The target is dehydrogenase/reductase SDR family member 4.

Target sequence: MSTKLNGKVAVITASTEGIGLAIAKRLASDGASVVISSRKLKKVTKAVDLLKKMGYQQVYGCRCHIGVAEDRKNLFRETMSIFGRIDIFVSNAAVNPFLGKILDCPQQVWDKIFDINVRAPFLMVKDAVPLIKKSQGGSVVFISSVAAYNPMRKIGAYSVSKTALLGLTKVLSQSLIEDNIRVNCVAPGVVETKSSRTIIAGNKTILEEIPLNRVAAPEEIAAVVSFLVSDDASYVSGETVTVAGGMISHL

Starting nanobody binder, numbered sequentially rather than by an antibody scheme: EVQLQASGGGLVQAGGSLRLSCAASGSFIYIVEWAWYRQSPGKERELVAKSTSRGTSYADSVKGRFTISNDAAKNTVDLQMNSLKPEDTAVYYCNAQPIIFADGGLWLEGVWGQGTQVTVSS

Folding the sequences together gives this model.
Amino acid sequence: MSTKLNGKVAVITASTEGIGLAIAKRLASDGASVVISSRKLKKVTKAVDLLKKMGYQQVYGCRCHIGVAEDRKNLFRETMSIFGRIDIFVSNAAVNPFLGKILDCPQQVWDKIFDINVRAPFLMVKDAVPLIKKSQGGSVVFISSVAAYNPMRKIGAYSVSKTALLGLTKVLSQSLIEDNIRVNCVAPGVVETKSSRTIIAGNKTILEEIPLNRVAAPEEIAAVVSFLVSDDASYVSGETVTVAGGMISHL
Amino acid sequence: EVQLQASGGGLVQAGGSLRLSCAASGSFIYIVEWAWYRQSPGKERELVAKSTSRGTSYADSVKGRFTISNDAAKNTVDLQMNSLKPEDTAVYYCNAQPIIFADGGLWLEGVWGQGTQVTVSS
Repeated sequence: MSTKLNGKVAVITASTEGIGLAIAKRLASDGASVVISSRKLKKVTKAVDLLKKMGYQQVYGCRCHIGVAEDRKNLFRETMSIFGRIDIFVSNAAVNPFLGKILDCPQQVWDKIFDINVRAPFLMVKDAVPLIKKSQGGSVVFISSVAAYNPMRKIGAYSVSKTALLGLTKVLSQSLIEDNIRVNCVAPGVVETKSSRTIIAGNKTILEEIPLNRVAAPEEIAAVVSFLVSDDASYVSGETVTVAGGMISHL
Repeated sequence: EVQLQASGGGLVQAGGSLRLSCAASGSFIYIVEWAWYRQSPGKERELVAKSTSRGTSYADSVKGRFTISNDAAKNTVDLQMNSLKPEDTAVYYCNAQPIIFADGGLWLEGVWGQGTQVTVSS
């Protein structure tokens, strides 16, 4: 168990499963107090119970739909009530309710994608910054995607929304210098389930687009977030770190 | 959720041919690998053929007789089985490795079809 985040409080959106849960678990194991959030209270409760059973006592859960202004404000209000500070904000929530050609994407779906993947993350940073300033600074991490660099035809609107986070990262990193707040981004590649790790009849799936010839575990994404929010990354701001096993330009 | 539906099995005499087909449905971005496996009674499931964007490969026991091919527009994979032998008798399974959107990101989540019986008589 690391101590590099002792005394820090982290808020992670969409952190009840997948990459977000791996991030919450990793930051807790580094000594941070963590706030678990997602749209579903049952999933929030389950994730909090999991982390407490693992021995992490400084864990709080809050239901939050990031598209709803009152939920965003409540998330930070409850964090301040329970832990008294915010040092780290990790924006992991994202949606893509449409698979198809980009020109077939309904306007309503396009608006939803941008509302959740771009607008809400921005508004959450806007709400979080005054509180992080009270901690004499901190760190913000956006979770983007390799699709931000190499858009994929069936997830075009999603891909564009993830590219927007790259620009948001750069602008916010410049704007928050005087507040002692670093802003960075992680762009994950393809992540595996436990079932996909099984070698069947001597066959290992070869992902030739990925030079490391495997997909990532969620924990490998979380490790980069842990670095970026720690003091070891004190000279890293405005950067996007691709964590995709060398995958570039052929998704 | 991605689902695979296999078809085309049956009974055939030695030296004959069969074509197996497998269709993917559901929500996925694309499939990085298609494969056919087979399992004879009392034996472990074995890889027969696979297809990726870089090419195809085959088990030594079927090279020259079986051909795997896929249709990206239809999201199907076929196994053309020629010069069938009694030892090719098995339950045949298709497998796909789709990239899907889940939990705000991209995931690889392998999926299996139901088996289809191939019986080759002398």

All structures and binding changes here are computed predictions, not measurements.

## Mutant 1: positions 52 and 107

How do the binder mutations Thr52Val and Trp107Tyr affect affinity for the target?

Result: Predicted affinity increases, making this mutant the incumbent, the design to beat. In CDR3, the smaller Tyr107 gives up some of tryptophan's packing but still rests against target Val191 and Thr193. It also hydrogen-bonds to the backbone of target Ile19, a plausible benefit of its hydroxyl. Position 52 in CDR2 only grazes the target before and after, though it may contribute.

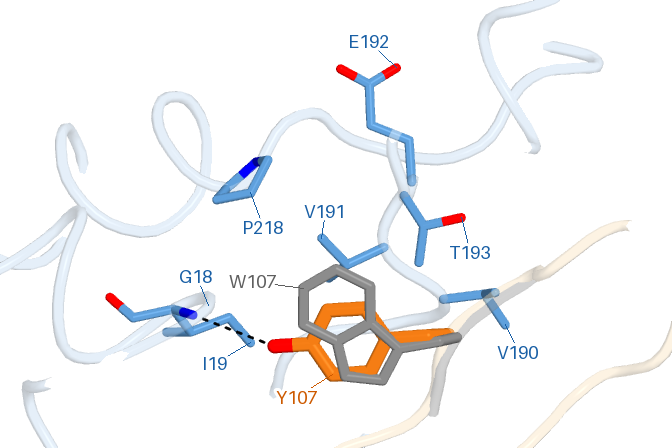
Trp107Tyr, with the old side chain gray, the new one orange, and target residues including Ile19, Val191 and Thr193 blue. In every panel, a dashed line is a polar contact in that particular model; only those that persist from model to model count as bonds in the text.

## Mutant 2: positions 27, 97 and 99

Consider Ser27Tyr, Gln97Tyr and Ile99Lys. Do they raise, lower or preserve binding?

Result: They lower predicted binding sharply. In the incumbent, CDR1's Ser27 hardly reaches the target, while CDR3's Gln97 and Ile99 lie against target Thr205 and Val190, respectively. The mutant cannot be placed reliably, so a penalty for putting charged lysine beside valine is only a guess.

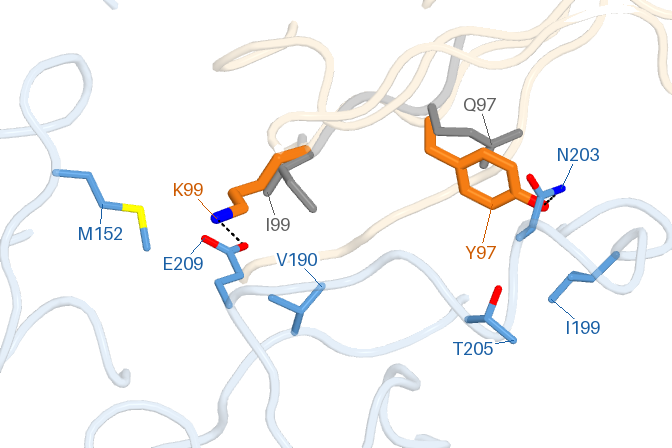
Gln97Tyr and Ile99Lys near target Val190 and Thr205.

## Mutant 3: positions 97 and 101

Should we expect Gln97Leu and Phe101Asp to leave binding intact, or change it?

Result: They change predicted binding, much for the worse. The incumbent's Phe101 lays its ring against target Val95, Asn96 and Tyr158, packing that a small, charged aspartate probably cannot replace. Leucine also removes the polar group beside target Thr205. No trustworthy complex emerges to test either explanation.

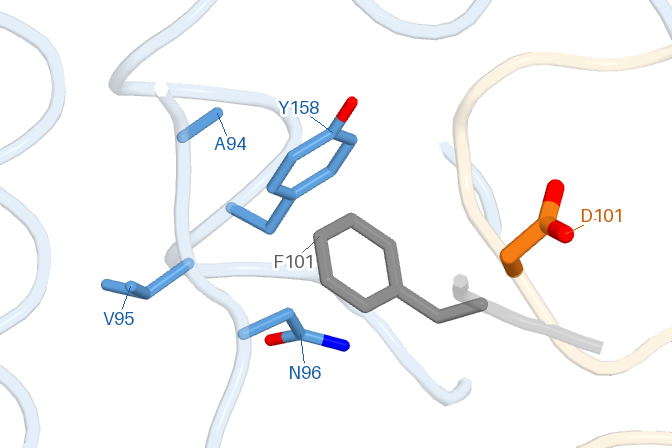
Phe101Asp overlaid on the incumbent's pose, near target Val95, Asn96 and Tyr158.

## Mutant 4: positions 54, 103 and 110

Would you expect Arg54Ser, Asp103Asn and Gly110Ser to help this binder engage the target?

Result: Yes, they are predicted to help, and all three carry forward. Asn103 keeps aspartate's contact with target Glu17 without the negative charge, probably easing repulsion. Ser110 adds packing against target Ser195. In CDR2, Ser54 trades a salt bridge with target Glu208 for a hydrogen bond, so that charge pair appears dispensable.

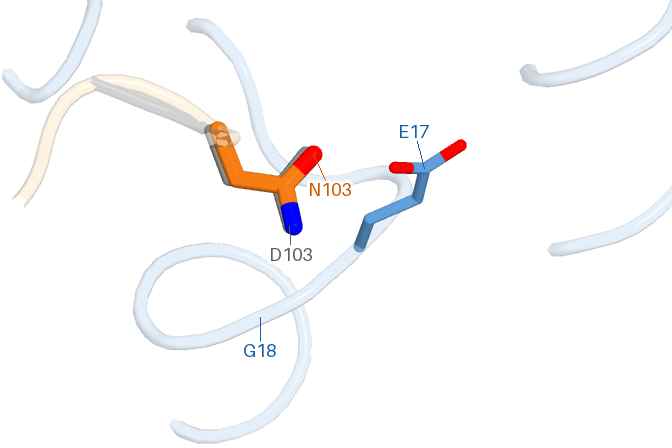
Asp103Asn beside target Glu17 and Gly18.

## Mutant 5: positions 33, 97 and 101

What effect do Glu33Gln, Gln97Ala and Phe101Asp have on affinity?

Result: Computed affinity decreases steeply. Position 33 in CDR1 loses its hydrogen bond to target Asn203, as does the binder's framework Tyr37. Ala97 loses glutamine's hydrogen bond and packing with target Thr205. Asp101 bonds to target Asn96 but lets go of Val95. Any of these losses could matter.

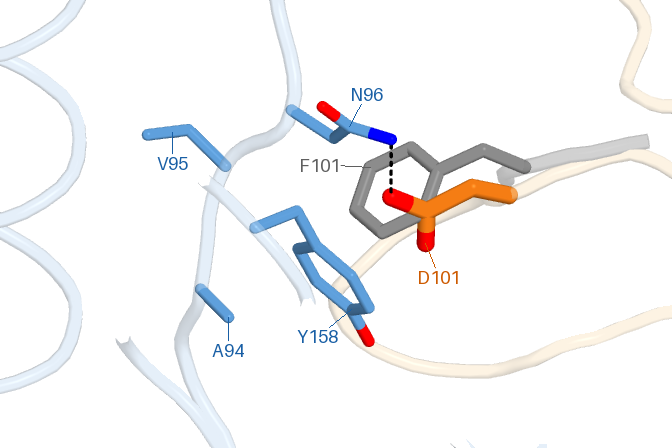
Phe101Asp among target Ala94, Val95, Asn96 and Tyr158.

## Mutant 6: positions 104 and 105

Consider Gly104Ser and Gly105Glu in CDR3. Does binding rise, fall or hold?

Result: Modelled binding falls a long way. Both side chains find new hydrogen bonds to the target's backbone, Ser104 at Ala94 and Val95, and Glu105 at Ile19. Meanwhile, binder Ile29, Phe101 and Asn103 each lose a packing partner. These mixed changes do not explain so large a drop. Perhaps the loop needs glycine at 104, or the site disfavors an acid at 105.

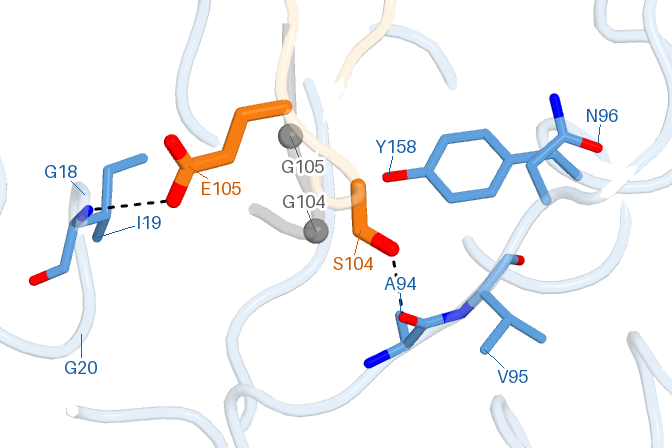
Gly104Ser and Gly105Glu near target Ile19, Ala94, Val95 and Tyr158.

## Mutant 7: positions 33, 54 and 107

Should Glu33Gln, Ser54Arg and Tyr107Trp leave binding as it is, or change it?

Result: They change it greatly for the worse in the prediction. Trp107 touches more of the target but lacks tyrosine's bond to target Ile19, and Arg54 meets target Glu208 without a salt bridge. Binder positions 33, 37 and 50 all lose their hydrogen bonds to target Asn203, suggesting that Glu33 helps organize this polar cluster.

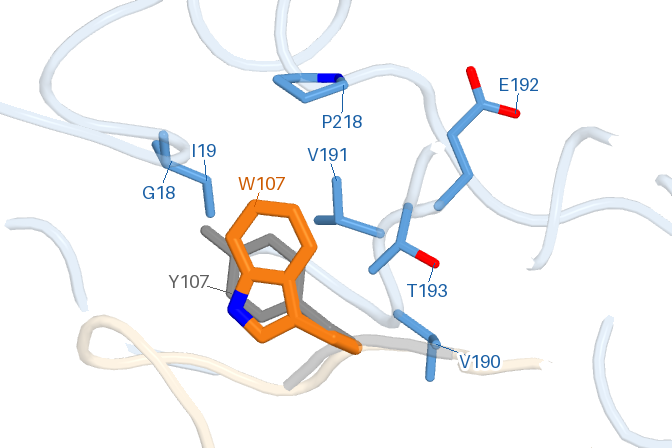
Tyr107Trp beside target Ile19, Val191, Glu192 and Pro218.

## Mutant 8: positions 54, 103 and 107

Would you expect Ser54Arg, Asn103Asp and Tyr107Trp to improve engagement?

Result: No, they are predicted to hinder it. Arg54 recovers its salt bridge with target Glu208, but Asp103 again brings a negative charge close to target Glu17, and Trp107 forfeits the bond to target Ile19. Those costs seem to outweigh the restored charge pair.

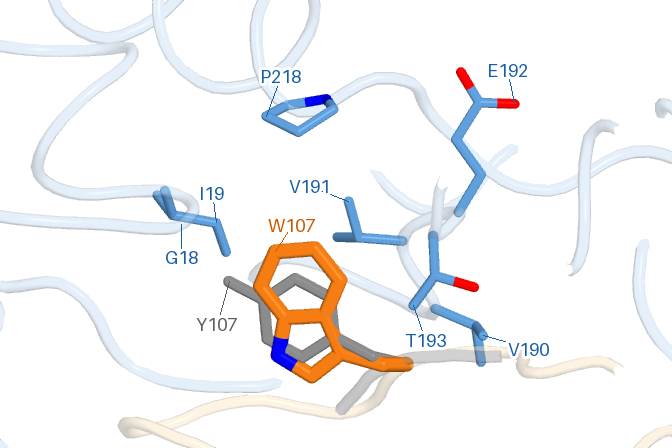
Tyr107Trp near target Gly18, Ile19 and Thr193.

## Mutant 9: positions 103, 105 and 109

How does affinity respond to Asn103Phe, Gly105Gln and Glu109Asp?

Result: Predicted affinity increases, and this mutant becomes the incumbent. Where glycine only brushed target Tyr158, Gln105 reaches target Ile19 and Pro188 and hydrogen-bonds to the backbone of Ser144, apparently filling unused space without adding charge. Asp109 gains a hydrogen bond to target Thr193, and Phe103 remains a neutral neighbor for target Glu17. The three contributions cannot be separated.

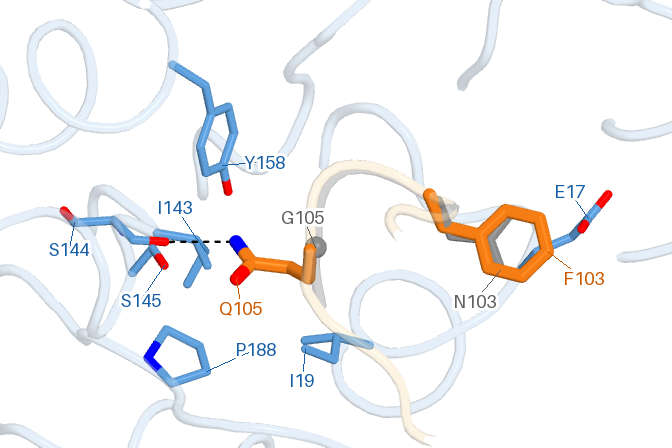
Gly105Gln and Asn103Phe with target Glu17, Ile19, Ser144 and Pro188.

## Mutant 10: positions 32 and 97

Take Val32Ile and Gln97Asp. Do they raise, lower or preserve binding?

Result: They lower computed binding substantially. The incumbent's Val32, in CDR1, leans on target Leu207, and its Gln97 hydrogen-bonds to target Thr205. Aspartate may be too short to keep that bond, but the mutant's placement is too uncertain to tell.

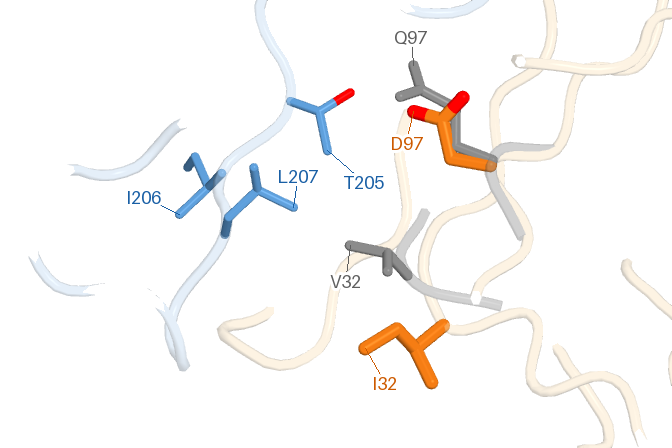
Val32Ile and Gln97Asp overlaid on the incumbent's pose, near target Thr205 and Leu207.

## Mutant 11: positions 32, 54 and 97

Should we expect Val32Ile, Ser54Lys and Gln97Asp to leave the incumbent's binding intact?

Result: No, predicted binding is far worse. Ile32 still meets target Leu207, but Asp97 has no stable partner, consistent with insufficient reach. Lys54 loses serine's hydrogen bonds to target Glu208 despite its complementary charge. Binder Ile29, Tyr30 and Glu33 lose hydrogen bonds too.

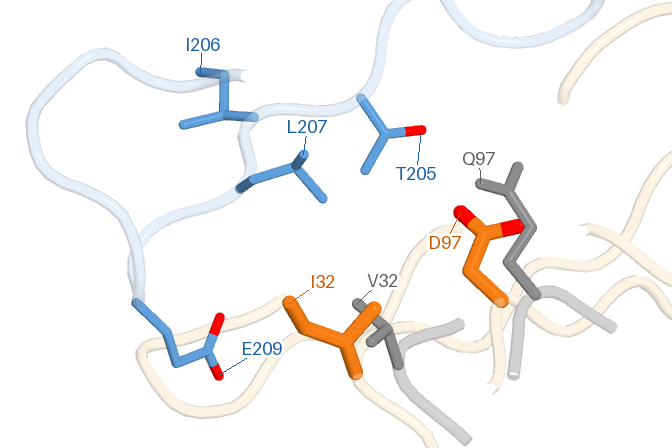
Val32Ile and Gln97Asp beside target Thr205, Ile206, Leu207 and Glu209.

## Mutant 12: positions 103 and 107

Would Phe103Asp and Tyr107Trp help the binder engage?

Result: No, modelled engagement weakens. Asp103 replaces packing against target Glu17 with a meeting of like charges, while Trp107 again exchanges the bond to target Ile19 for broader contact. This echoes mutant 8, though neither isolates one mutation.

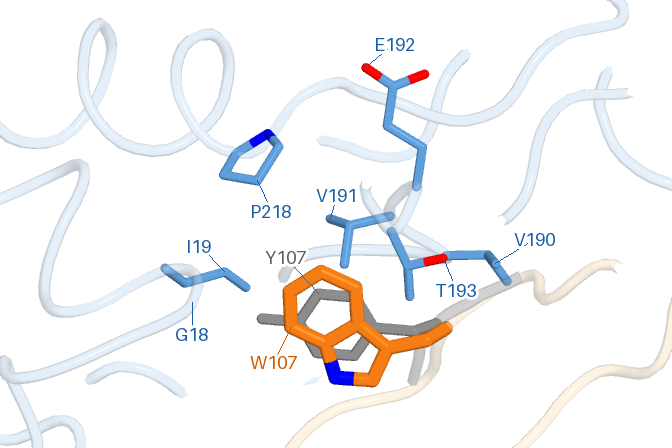
Tyr107Trp among target Ile19, Val191, Thr193 and Pro218.

## Mutant 13: positions 54, 103 and 107

What do Ser54Asp, Phe103Tyr and Tyr107Phe do to affinity?

Result: Predicted affinity decreases sharply. With no dependable structure for the mutant, the clues come from the incumbent. Asp54 could repel target Glu208, and Phe107 lacks the hydroxyl that presumably bonds to target Ile19. The effect of Tyr103, replacing the ring against target Glu17, is unclear.

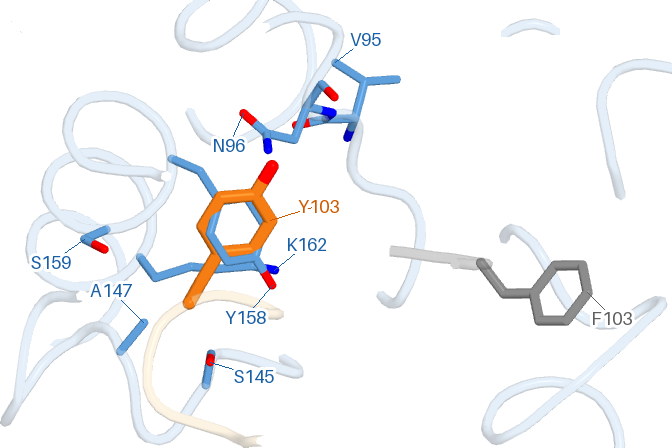
Phe103Tyr overlaid on the incumbent's pose, with target Asn96, Ser145, Tyr158 and Lys162.

## Mutant 14: positions 53 and 101

Consider Ser53Thr and Phe101Val. Is binding raised, lowered or preserved?

Result: Computed binding is greatly lowered. Valine probably cannot cover target Val95, Asn96 and Tyr158 as phenylalanine does, and threonine's extra methyl might disturb position 53's hydrogen bond to target Glu208. Both ideas are tentative, since the prediction settles on no convincing complex.

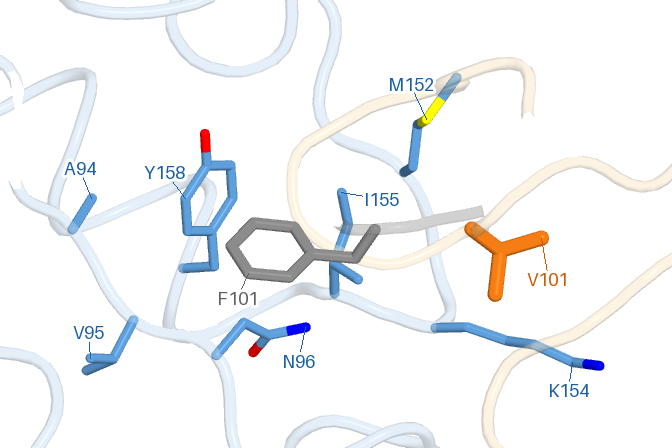
Phe101Val overlaid on the incumbent's pose, near target Val95, Asn96 and Tyr158.

## What the target wants

Mutant 9 is the best design overall, carrying Thr52Val, Arg54Ser, Asp103Phe, Gly105Gln, Trp107Tyr, Glu109Asp and Gly110Ser relative to the start. Its predicted binding is far better than the starting nanobody's, with moderate confidence in the interface.

Final sequence: EVQLQASGGGLVQAGGSLRLSCAASGSFIYIVEWAWYRQSPGKERELVAKSVSSGTSYADSVKGRFTISNDAAKNTVDLQMNSLKPEDTAVYYCNAQPIIFAFGQLYLDSVWGQGTQVTVSS

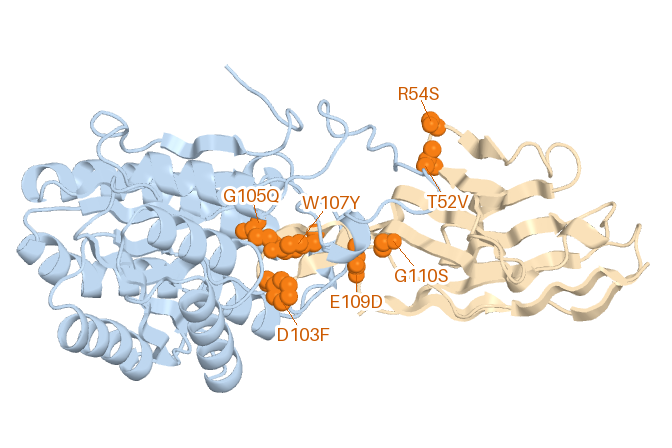
The final complex, with the target pale blue, the binder pale orange and side chains that differ from the start as orange spheres.

Because the mutations came in groups, preferences at single positions are inferences. In CDR3, which carries much of the interface, the predictions favor glutamine's polar reach at 97, an aromatic ring at 101, glycine at 104, a neutral amide at 105 and tyrosine at 107. Beside target Glu17, they favor uncharged Asn or Phe at 103, although a mutant containing Tyr there fares poorly. Short polar side chains at 109 and 110 also accompany gains. Binder Leu106 and Leu108, never varied, supply hydrophobic packing and pair with the backbone of target Val191.

Outside CDR3, the predictions favor keeping binder Glu33, Tyr37 and Lys50 around target Asn203, and small hydrogen-bonding serines at 53 and 54 facing target Glu208. They disfavor combinations that replace Gln97 or Phe101, put an acid at 54, 103 or 105, or give up Tyr107's hydroxyl, even in return for a larger ring.